The bacterial ribosomal protein uL29 posed a problem of mixed chemistry: its largely helical surface set acidic and basic side chains close together, with few hydrophobic ones among them. A charge that suited one neighbor could repel the next.

Target sequence: MKAEEIRTKTLDELEGQLGDLKKEQFNLRFQKATGQLENVARVRQVRRDIARVKTIAAQKRAEKK

Starting antibody Fv: VH: QVQLQQSGGGLVQPGGSMKIFCAASGFPMGKYGTDWVRQSPEKGLEWVAEIRPEYAGSETYYAESVKGRFTITRDDSKSRMSLQMNSLRAEDTGIYYCSGREYFIRYWGQGTTVTVSS VL: DIQLTQTPLSLPVSLGDQASISCRSSQSLLQFDFDNWFHWYLQKPGQSPKLLIYKVSKRASGVPDRFSGSGSGTDFTLKISSVEAEDLGVYFCSQDFIGLTFGGGTKLEIK

Structure prediction before any mutation:
Amino acid sequence: MKAEEIRTKTLDELEGQLGDLKKEQFNLRFQKATGQLENVARVRQVRRDIARVKTIAAQKRAEKK
Amino acid sequence: QVQLQQSGGGLVQPGGSMKIFCAASGFPMGKYGTDWVRQSPEKGLEWVAEIRPEYAGSETYYAESVKGRFTITRDDSKSRMSLQMNSLRAEDTGIYYCSGREYFIRYWGQGTTVTVSS
Amino acid sequence: DIQLTQTPLSLPVSLGDQASISCRSSQSLLQFDFDNWFHWYLQKPGQSPKLLIYKVSKRASGVPDRFSGSGSGTDFTLKISSVEAEDLGVYFCSQDFIGLTFGGGTKLEIK
């Protein structure tokens, strides 16, 4: 995901986005543990997107102050 | 207001093929995931397939019971999706729902019946 | 797969009664923010399912406050404080943590 796109989301949307990404990360870890993982690159992308969403959410909370 | 309008369905012989469709208004399919969920008296509500949002690479996932036989596709307009169903079996009979995933299944289409019978 | 077991399968009530529907998960849903992945749907006669309660306890838009959801871990409950005729139908619980699965349904019907 691009940071620009993430910044257009409200805090509520970012919370939902974060939950969705965490669910995907868990499912990818399960697929890896069972030898079913086909998209290895997606594991890294999800980790990066989680970090971006967390960072931007923290920035938006700080801006409300 | 979100509306998911389904089309297609009907009677098909075992081993046959069918394609069913879902058109969205008020729900951007490329921004959110979409799913197919089916309902039968024997199995109740059963998840069938998902296509992920564009930010997730539009990855597709399938229930084990349909892998290799079914293909979920979202069109370029991001307002329609389809389910191609091949090598159909009697146990595939049911009502198929198009579903909109705003982080979880939030919206449902009206359902379309698929009957696999000789 | 996580199996969801609903009880009862059929719940006959009189209008105005309190109703309670249970859903039990074969595995605990307490890992991480799993409240985000447990929901209730209502399928009225002749209709498709509709979202009723999301994230365990949050009412969907237009759902009256006589509906409440609770639970954690393996045990989840939907309560209707005073049943009305429009509440009739089949209630499904759902988990979306490890694969999307649904409970078998509970049919709410008038005695």
């Amino acid at each position: 995901m691009k940071a620009e796109e993430i910044r257009t989301k409200t805090l509520d949307e970012l919370e939902g986005q974060l939950g969705d990404l965490k669910k995907e990360q868990f499912n990818l870890r399960f697929q890896k543990a069972t030898g079913q993982l086909e998209n290895v690159a997606r594991v890294r992308q999800v980790r990066r997107d989680i970090a971006r969403v967390k960072t931007i959410a923290a920035q938006k909370r700080a801006e409300k102050k | 207001q979100v509306q998911l309008q389904q089309s297609g369905g009907g009677l098909v012989q075992p081993g046959g093929s069918m394609k069913i469709f879902c058109a969205a208004s008020g729900f951007p399919m490329g921004k959110y995931g979409t799913d197919w969920v089916r309902q039968s008296p024997e199995k109740g509500l059963e998840w069938v397939a998902e296509i992920r949002p564009e930010y997730a690479g539009s990855e597709t996932y399938y229930a084990e019971s349909v892998k290799g036989r079914f293909t979920i596709t979202r069109d370029d307009s991001k307002s329609r999706m389809s389910l191609q169903m091949n090598s159909l079996r009697a146990e595939d009979t049911g009502i198929y729902y198009c579903s909109g995933r705003e982080y979880f299944i939030r919206y449902w289409g009206q359902g379309t019946t698929v009957t696999v019978s000789s | 797969d996580i199996q969801l077991t609903q009880t009862p399968l059929s719940l006959p009530v009189s209008l105005g009664d309190q109703a309670s529907i249970s859903c039990r998960s074969s595995q605990s849903l307490l890992q991480f923010d799993f409240d985000n992945w447990f929901h209730w749907y209502l399928q009225k006669p002749g209709q498709s399912p509709k979202l009723l309660i999301y994230k365990v306890s949050k009412r969907a838009s237009g759902v009256p406050d006589r509906f409440s959801g609770s639970g954690s871990g393996t045990d989840f409950t939907l309560k209707i404080s005073s049943v009305e005729a429009e509440d009739l139908g089949v209630y499904f619980c759902s988990q979306d943590f490890i694969g999307l699965t649904f409970g078998g349904g509970t049919k709410l019907e008038i005695k």

Residues are numbered sequentially along each chain, not by an antibody scheme. Binding was never measured; all structures and effects here were computed predictions.

## Candidate 1

Heavy-chain Y55L/Y103R came with light-chain F32M. In the starting design, Tyr55 touched target Met1 and hydrogen-bonded to Gln17 and Asp20, Tyr103 lay against Gly16 and Gln17, and Phe32 met Phe26.

The predicted effect on binding was unfavorable. The variant could not be placed reliably, so no contacts explained the result, though removing three aromatic rings may have cost too much packing.

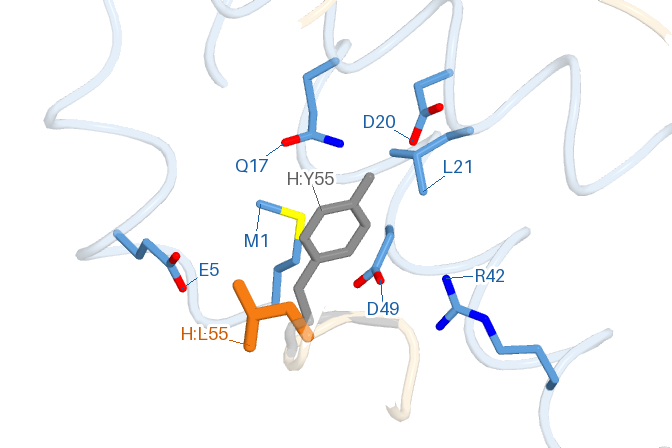
Heavy-chain Y55L, laid onto the earlier pose near target Met1, Gln17 and Asp20, with old side chains gray, new ones orange and target residues blue. These views use one predicted model apiece and draw its polar contacts as dashes; some don't hold up in repeat predictions, and the text doesn't count them.

## Candidate 2

In heavy-chain G33S/E59F/Y103R, Gly33 had no stable contact, Glu59 hydrogen-bonded to target Asn39, and Tyr103 touched Gly16 and Gln17.

The model indicated a probable improvement, and this became the current lead. In a shifted pose, Phe59 rested against target Asn39 and Arg42, Arg103 touched Gly16, and Ser33 made no lasting contact. Heavy-chain Ala56 (through its backbone) and Tyr61 gained hydrogen bonds to target Arg42 and Glu24, respectively. The new ring plausibly helped, but was not tested alone.

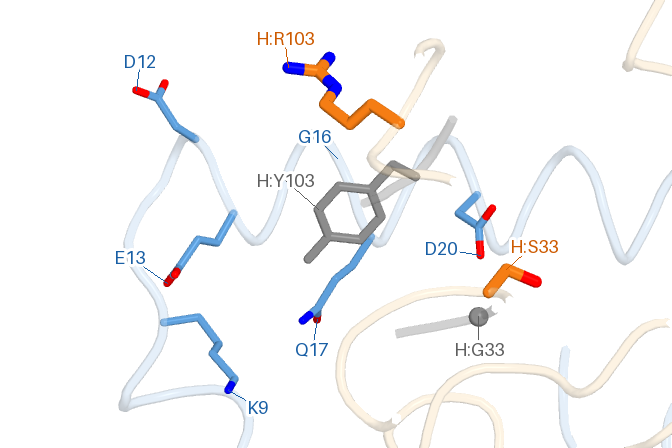
Heavy-chain Y103R and G33S, with target Asp12, Gly16 and Gln17.

## Candidate 3

Heavy-chain R52H/F59Y altered two CDR-H2 residues. Arg52 formed salt bridges with target Asp20 and Glu24, while Phe59 contacted Asn39 and Arg42.

Against the current lead, the variant was predicted to bind far more weakly. The pose moved, His52 held no contact, and Tyr59 kept only Asn39. Histidine may have been too short to reach the acidic pair.

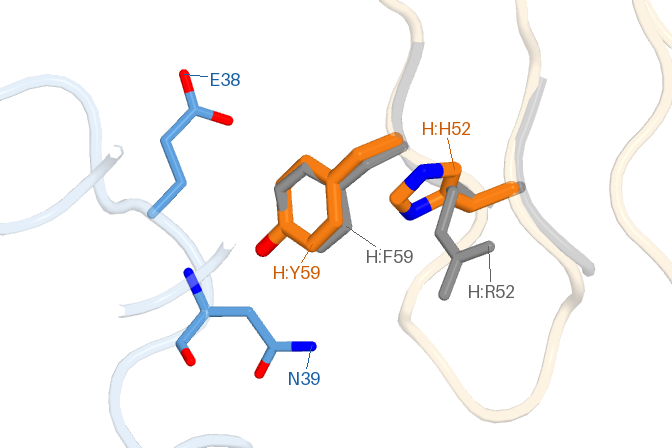
Heavy-chain F59Y and R52H near target Glu38 and Asn39, with the old binder laid onto the new pose.

## Candidate 4

Heavy-chain F59E/I105V joined light-chain Q31D. Phe59 lay against target Asn39 and Arg42, Ile105 had no stable contact, and Gln31 grazed Phe26.

The computed call was strongly unfavorable. Glu59 hydrogen-bonded to Asn39, while Val105 and Asp31 held no contacts. The pose shifted and the hydrogen bonds from heavy-chain Ala56 and Tyr61 vanished, suggesting that the ring had helped seat CDR-H2.

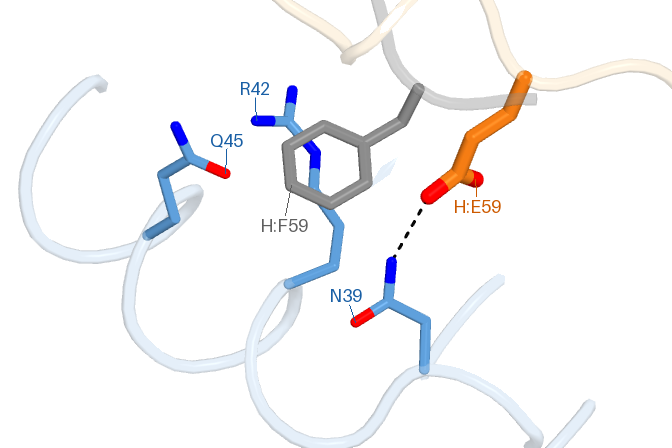
Heavy-chain F59E, with target Asn39, Arg42 and Gln45.

## Candidate 5

In heavy-chain Y55W/F104Y, Tyr55 touched target Met1, Gln17 and Leu21 and hydrogen-bonded to Asp20; Phe104 had no regular partner.

The prediction was a probable improvement, making this the current lead. Trp55 covered all four target residues without the hydrogen bond, and light-chain Phe32 picked up target Phe26. The broader ring may have suited this pose, though Tyr104, still without contacts, could have acted indirectly.

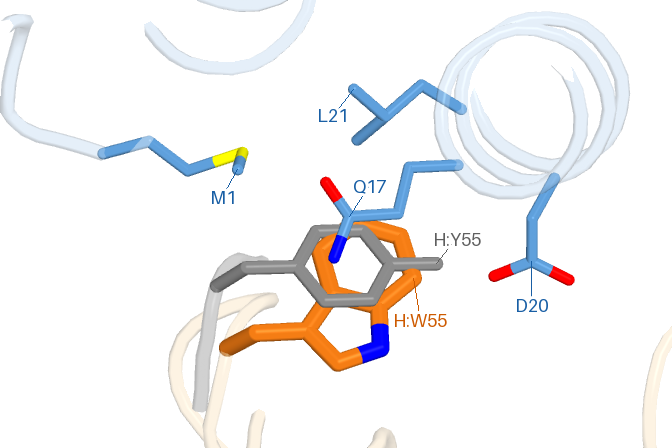
Heavy-chain Y55W, with target Met1, Gln17, Asp20 and Leu21.

## Candidate 6

Light-chain F32L/G99N changed Phe32, which met target Phe26, and Gly99, whose backbone hydrogen-bonded to Asn27.

Variant and current lead were expected to bind about equally, so neither substitution was kept. Both contacts survived. Leucine apparently supplied enough hydrophobic surface, and the backbone bond did not require glycine.

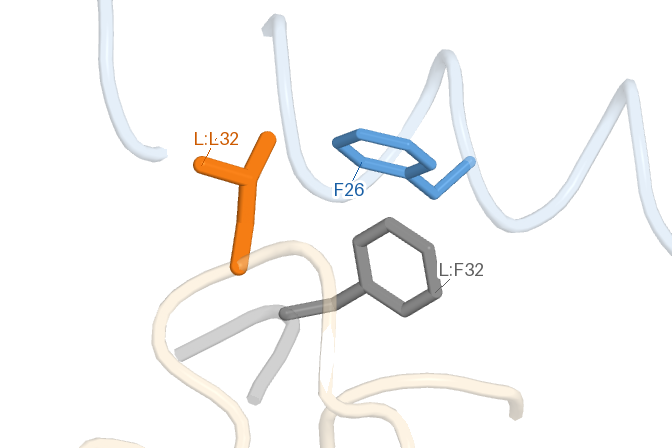
Light-chain F32L beside target Phe26.

## Candidate 7

Heavy-chain R52Q was paired with light-chain G99R. Arg52 bridged target Asp20 and Glu24 but sat near the like-charged Arg42; the Gly99 backbone bonded to Asn27.

The modelled effect was neutral, and the lead stood. Gln52 hydrogen-bonded to Glu24, and Arg99 preserved the backbone bond. Relief from repulsion may have offset the lost salt bridges.

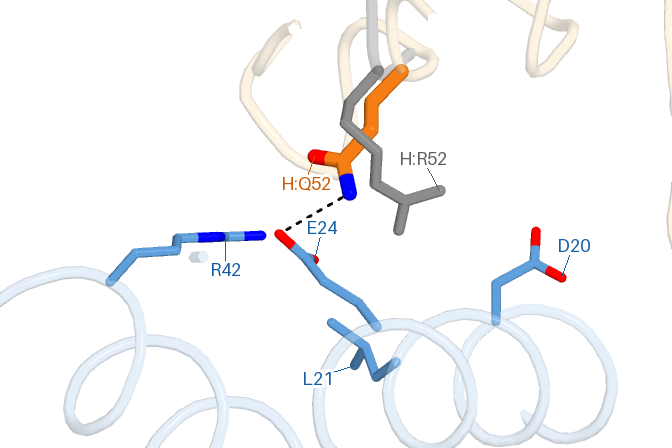
Heavy-chain R52Q, with target Asp20, Glu24 and Arg42.

## Candidate 8

Heavy-chain W55Y/F59L accompanied light-chain G99S. Trp55 covered target Met1, Gln17, Asp20 and Leu21, Phe59 now met Arg42 and Gln45, and Gly99 bonded to Asn27.

The model pointed to a large probable impairment. Tyr55 lost Asp20, Leu59 kept only Arg42, and Ser99 merely brushed Asn27. Heavy-chain Arg52 also lost its bridge to Asp20. Shrinking two CDR-H2 side chains together may have loosened the loop's fit.

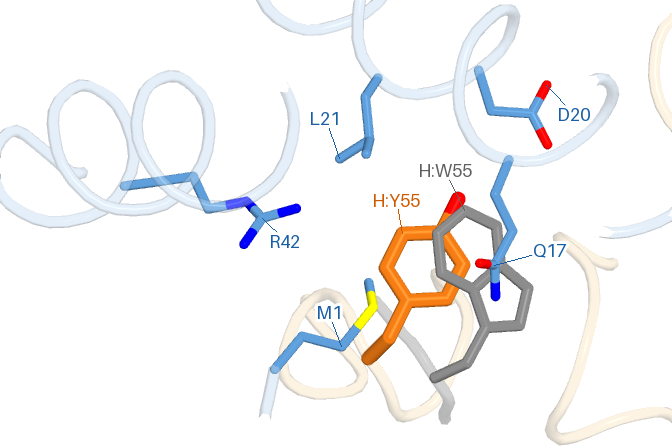
Heavy-chain W55Y, with target Met1, Gln17, Asp20 and Leu21.

## Candidate 9

In heavy-chain A56Y/R103T, the Ala56 backbone bonded to target Arg42, while Arg103 touched Gly16 and by now formed a salt bridge with Asp12.

The variant was predicted to bind much more weakly than the current lead. Tyr56 reached target Asp20, Leu21, Glu24 and Arg42, but heavy-chain Arg52 and Trp55 both lost Asp20, suggesting that it crowded its neighbors. Short Thr103 only skimmed Gly16 and Asp20.

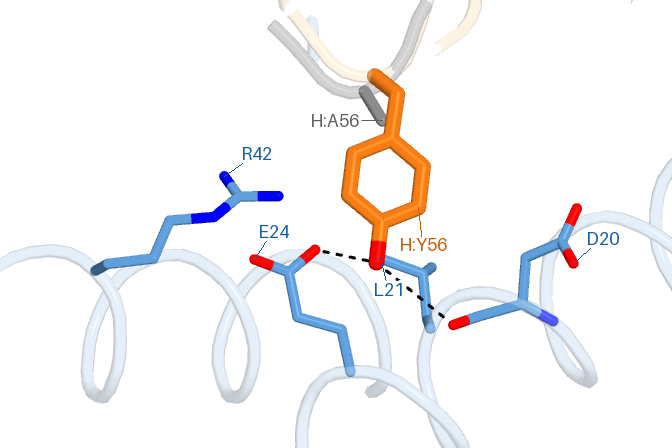
Heavy-chain A56Y, with target Asp20, Leu21, Glu24 and Arg42.

## Candidate 10

Light-chain D96T/F97I/I98L remodelled CDR-L3. Asp96 formed a salt bridge with target Lys23, Phe97 touched Lys23 and Phe26, and Ile98 met Phe26 and Phe30.

The computed call was unfavorable. Backbone hydrogen bonds to Lys23 and Asn27 survived, and Leu98 added contact with Asn27. However, Thr96 lost the salt bridge and Ile97 no longer touched Lys23, so a poorer grip on that lysine was the likely cost.

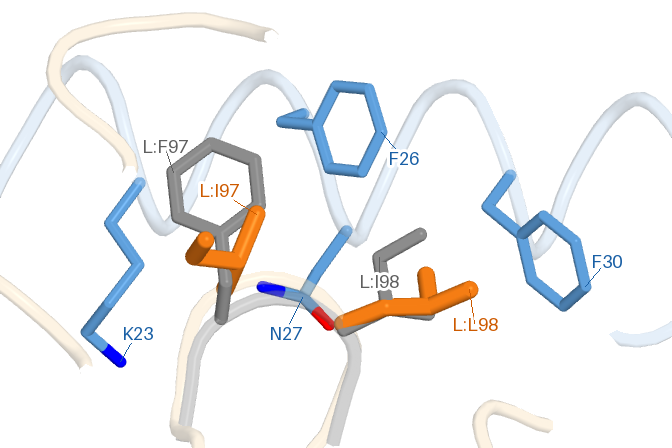
Light-chain F97I and I98L, with target Lys23, Phe26, Asn27 and Phe30.

## Candidate 11

In heavy-chain W55Y/E102K/R103Y, Trp55 covered target Met1, Gln17, Asp20 and Leu21, Glu102 had no stable contact, and Arg103 engaged Asp12 and Gly16.

The prediction was a probable improvement, and this became the current lead. In a new pose, Tyr55 touched Met1, Leu21 and Arg42, hydrogen-bonding to Gln17 and, through its backbone, to Arg42. Tyr103 bonded to Lys9 and lay along Glu13, Gly16 and Gln17. Lys102 found no partner. W55Y had also appeared in candidate 8, so its value probably depended on the pose and accompanying substitutions.

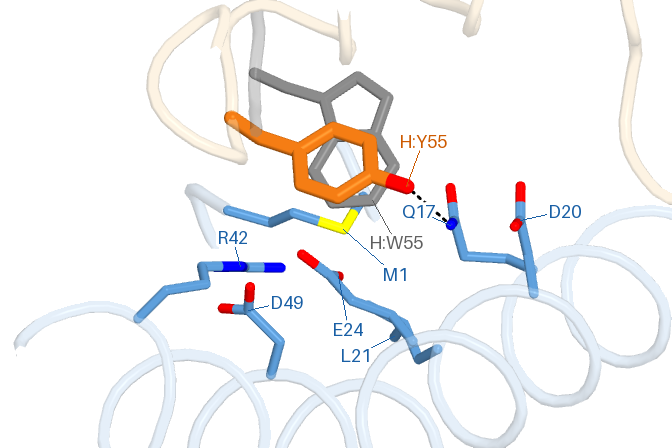
Heavy-chain W55Y near target Met1, Gln17, Leu21 and Arg42, with the old binder laid onto the new pose.

## Candidate 12

Heavy-chain F59L/Y103N replaced Phe59, now against target Glu38 and Asn39, and Tyr103, which spanned Lys9, Glu13, Gly16 and Gln17.

Modelled binding was weaker than for the current lead. Leu59 touched Asn39 and Arg42, while Asn103 kept only Gly16, presumably being too short to reach Lys9 or cover the helix.

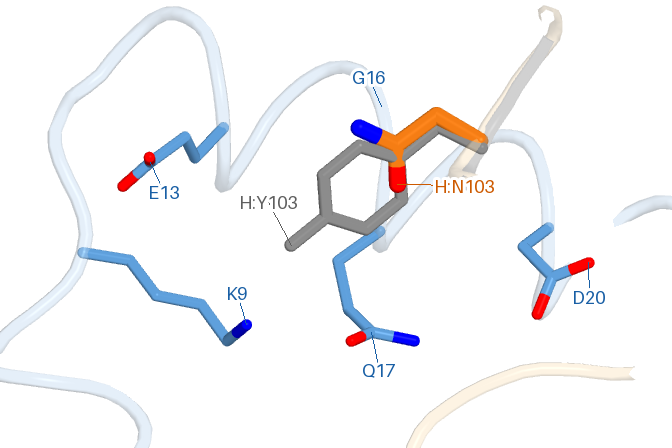
Heavy-chain Y103N, with target Lys9, Glu13, Gly16 and Gln17.

## Candidate 13

In heavy-chain F59R/R101M, Phe59 contacted target Glu38 and Asn39, and Arg101 formed a salt bridge with Asp20 near the like-charged Lys23.

The predicted effect was strongly unfavorable. Arg59 touched Asn39 without pairing with Glu38, and Met101 held no contact. Heavy-chain Arg52 regained Asp20, but this apparently could not offset the lost ring and the lost Arg101 bridge.

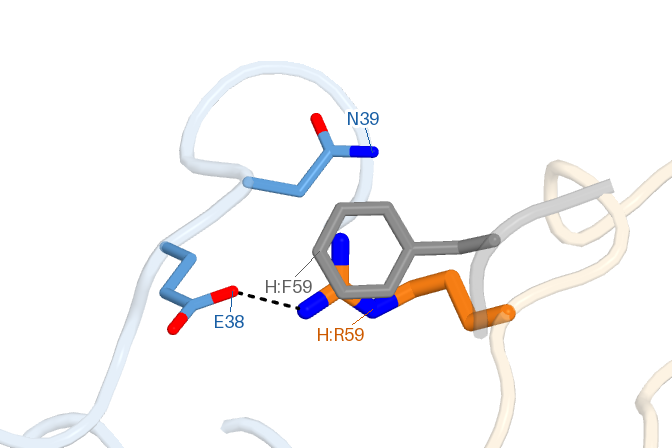
Heavy-chain F59R, with target Glu38 and Asn39.

## Candidate 14

Heavy-chain F59E came with light-chain W37F. Phe59 met target Glu38 and Asn39; the framework residue Trp37 rested against Asp20 and Lys23.

The model indicated a probable impairment. Glu59 bonded to Asn39 but left Glu38, and Phe37 touched Gly19 and Lys23. Heavy-chain Tyr55 and Ala56 lost their packing against target Arg42, again hinting that Phe59 steadied the loop.

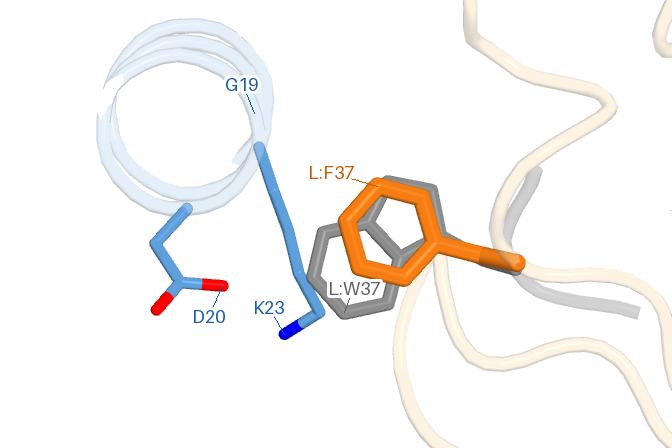
Light-chain W37F, with target Gly19, Asp20 and Lys23.

## Candidate 15

In heavy-chain A56E/R101W/Y103F, Ala56 touched target Arg42, Arg101 paired with Asp20, and Tyr103 bonded to Lys9 while covering Glu13, Gly16 and Gln17.

The variant was expected to bind far more weakly than the current lead. Glu56 gained a salt bridge to Arg42 but sat near the acidic Asp20 and Glu24. Trp101 met Asp20 and Lys23 without a salt bridge, and Phe103 lost Lys9 and Gln17. Repulsion and missing polar bonds probably both contributed.

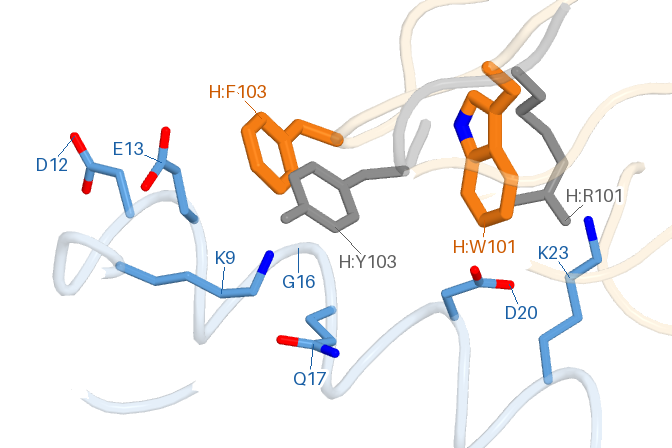
Heavy-chain Y103F and R101W, with target Lys9, Glu13, Asp20 and Lys23.

## What the predictions favored

Candidate 11 was the overall best, with a confidently modelled interface and a far better predicted outcome than the start. It carried heavy-chain G33S/E59F/E102K/F104Y, of which only Phe59 steadily touched the target.

Final sequence: VH: QVQLQQSGGGLVQPGGSMKIFCAASGFPMGKYSTDWVRQSPEKGLEWVAEIRPEYAGSFTYYAESVKGRFTITRDDSKSRMSLQMNSLRAEDTGIYYCSGRKYYIRYWGQGTTVTVSS VL: DIQLTQTPLSLPVSLGDQASISCRSSQSLLQFDFDNWFHWYLQKPGQSPKLLIYKVSKRASGVPDRFSGSGSGTDFTLKISSVEAEDLGVYFCSQDFIGLTFGGGTKLEIK

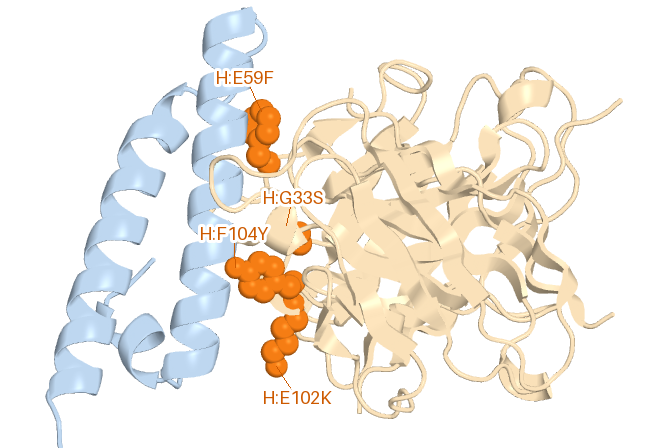
The final complex, with the target pale blue, the binder pale orange and side chains differing from the start as orange spheres.

Although no substitution was tested alone, the predictions favored aromatic side chains at three heavy-chain positions: phenylalanine at 59 beside the target's Glu38–Asn39 loop, tyrosine or, depending on pose, tryptophan at 55 over Met1 and Leu21, and tyrosine at 103 reaching Lys9. Target Asp20 was matched by heavy-chain Arg101, and Glu24 by a long hydrogen-bond donor at heavy-chain 52. On the light chain, Asp96, Phe97 and Trp37 held target Lys23, while Phe34, Phe97 and Ile98 surrounded Phe26.

The predictions argued against replacing heavy-chain Phe59, shortening heavy-chain 103, putting bulk or negative charge at heavy-chain 56, and giving up the salt bridges from heavy-chain Arg101 and light-chain Asp96.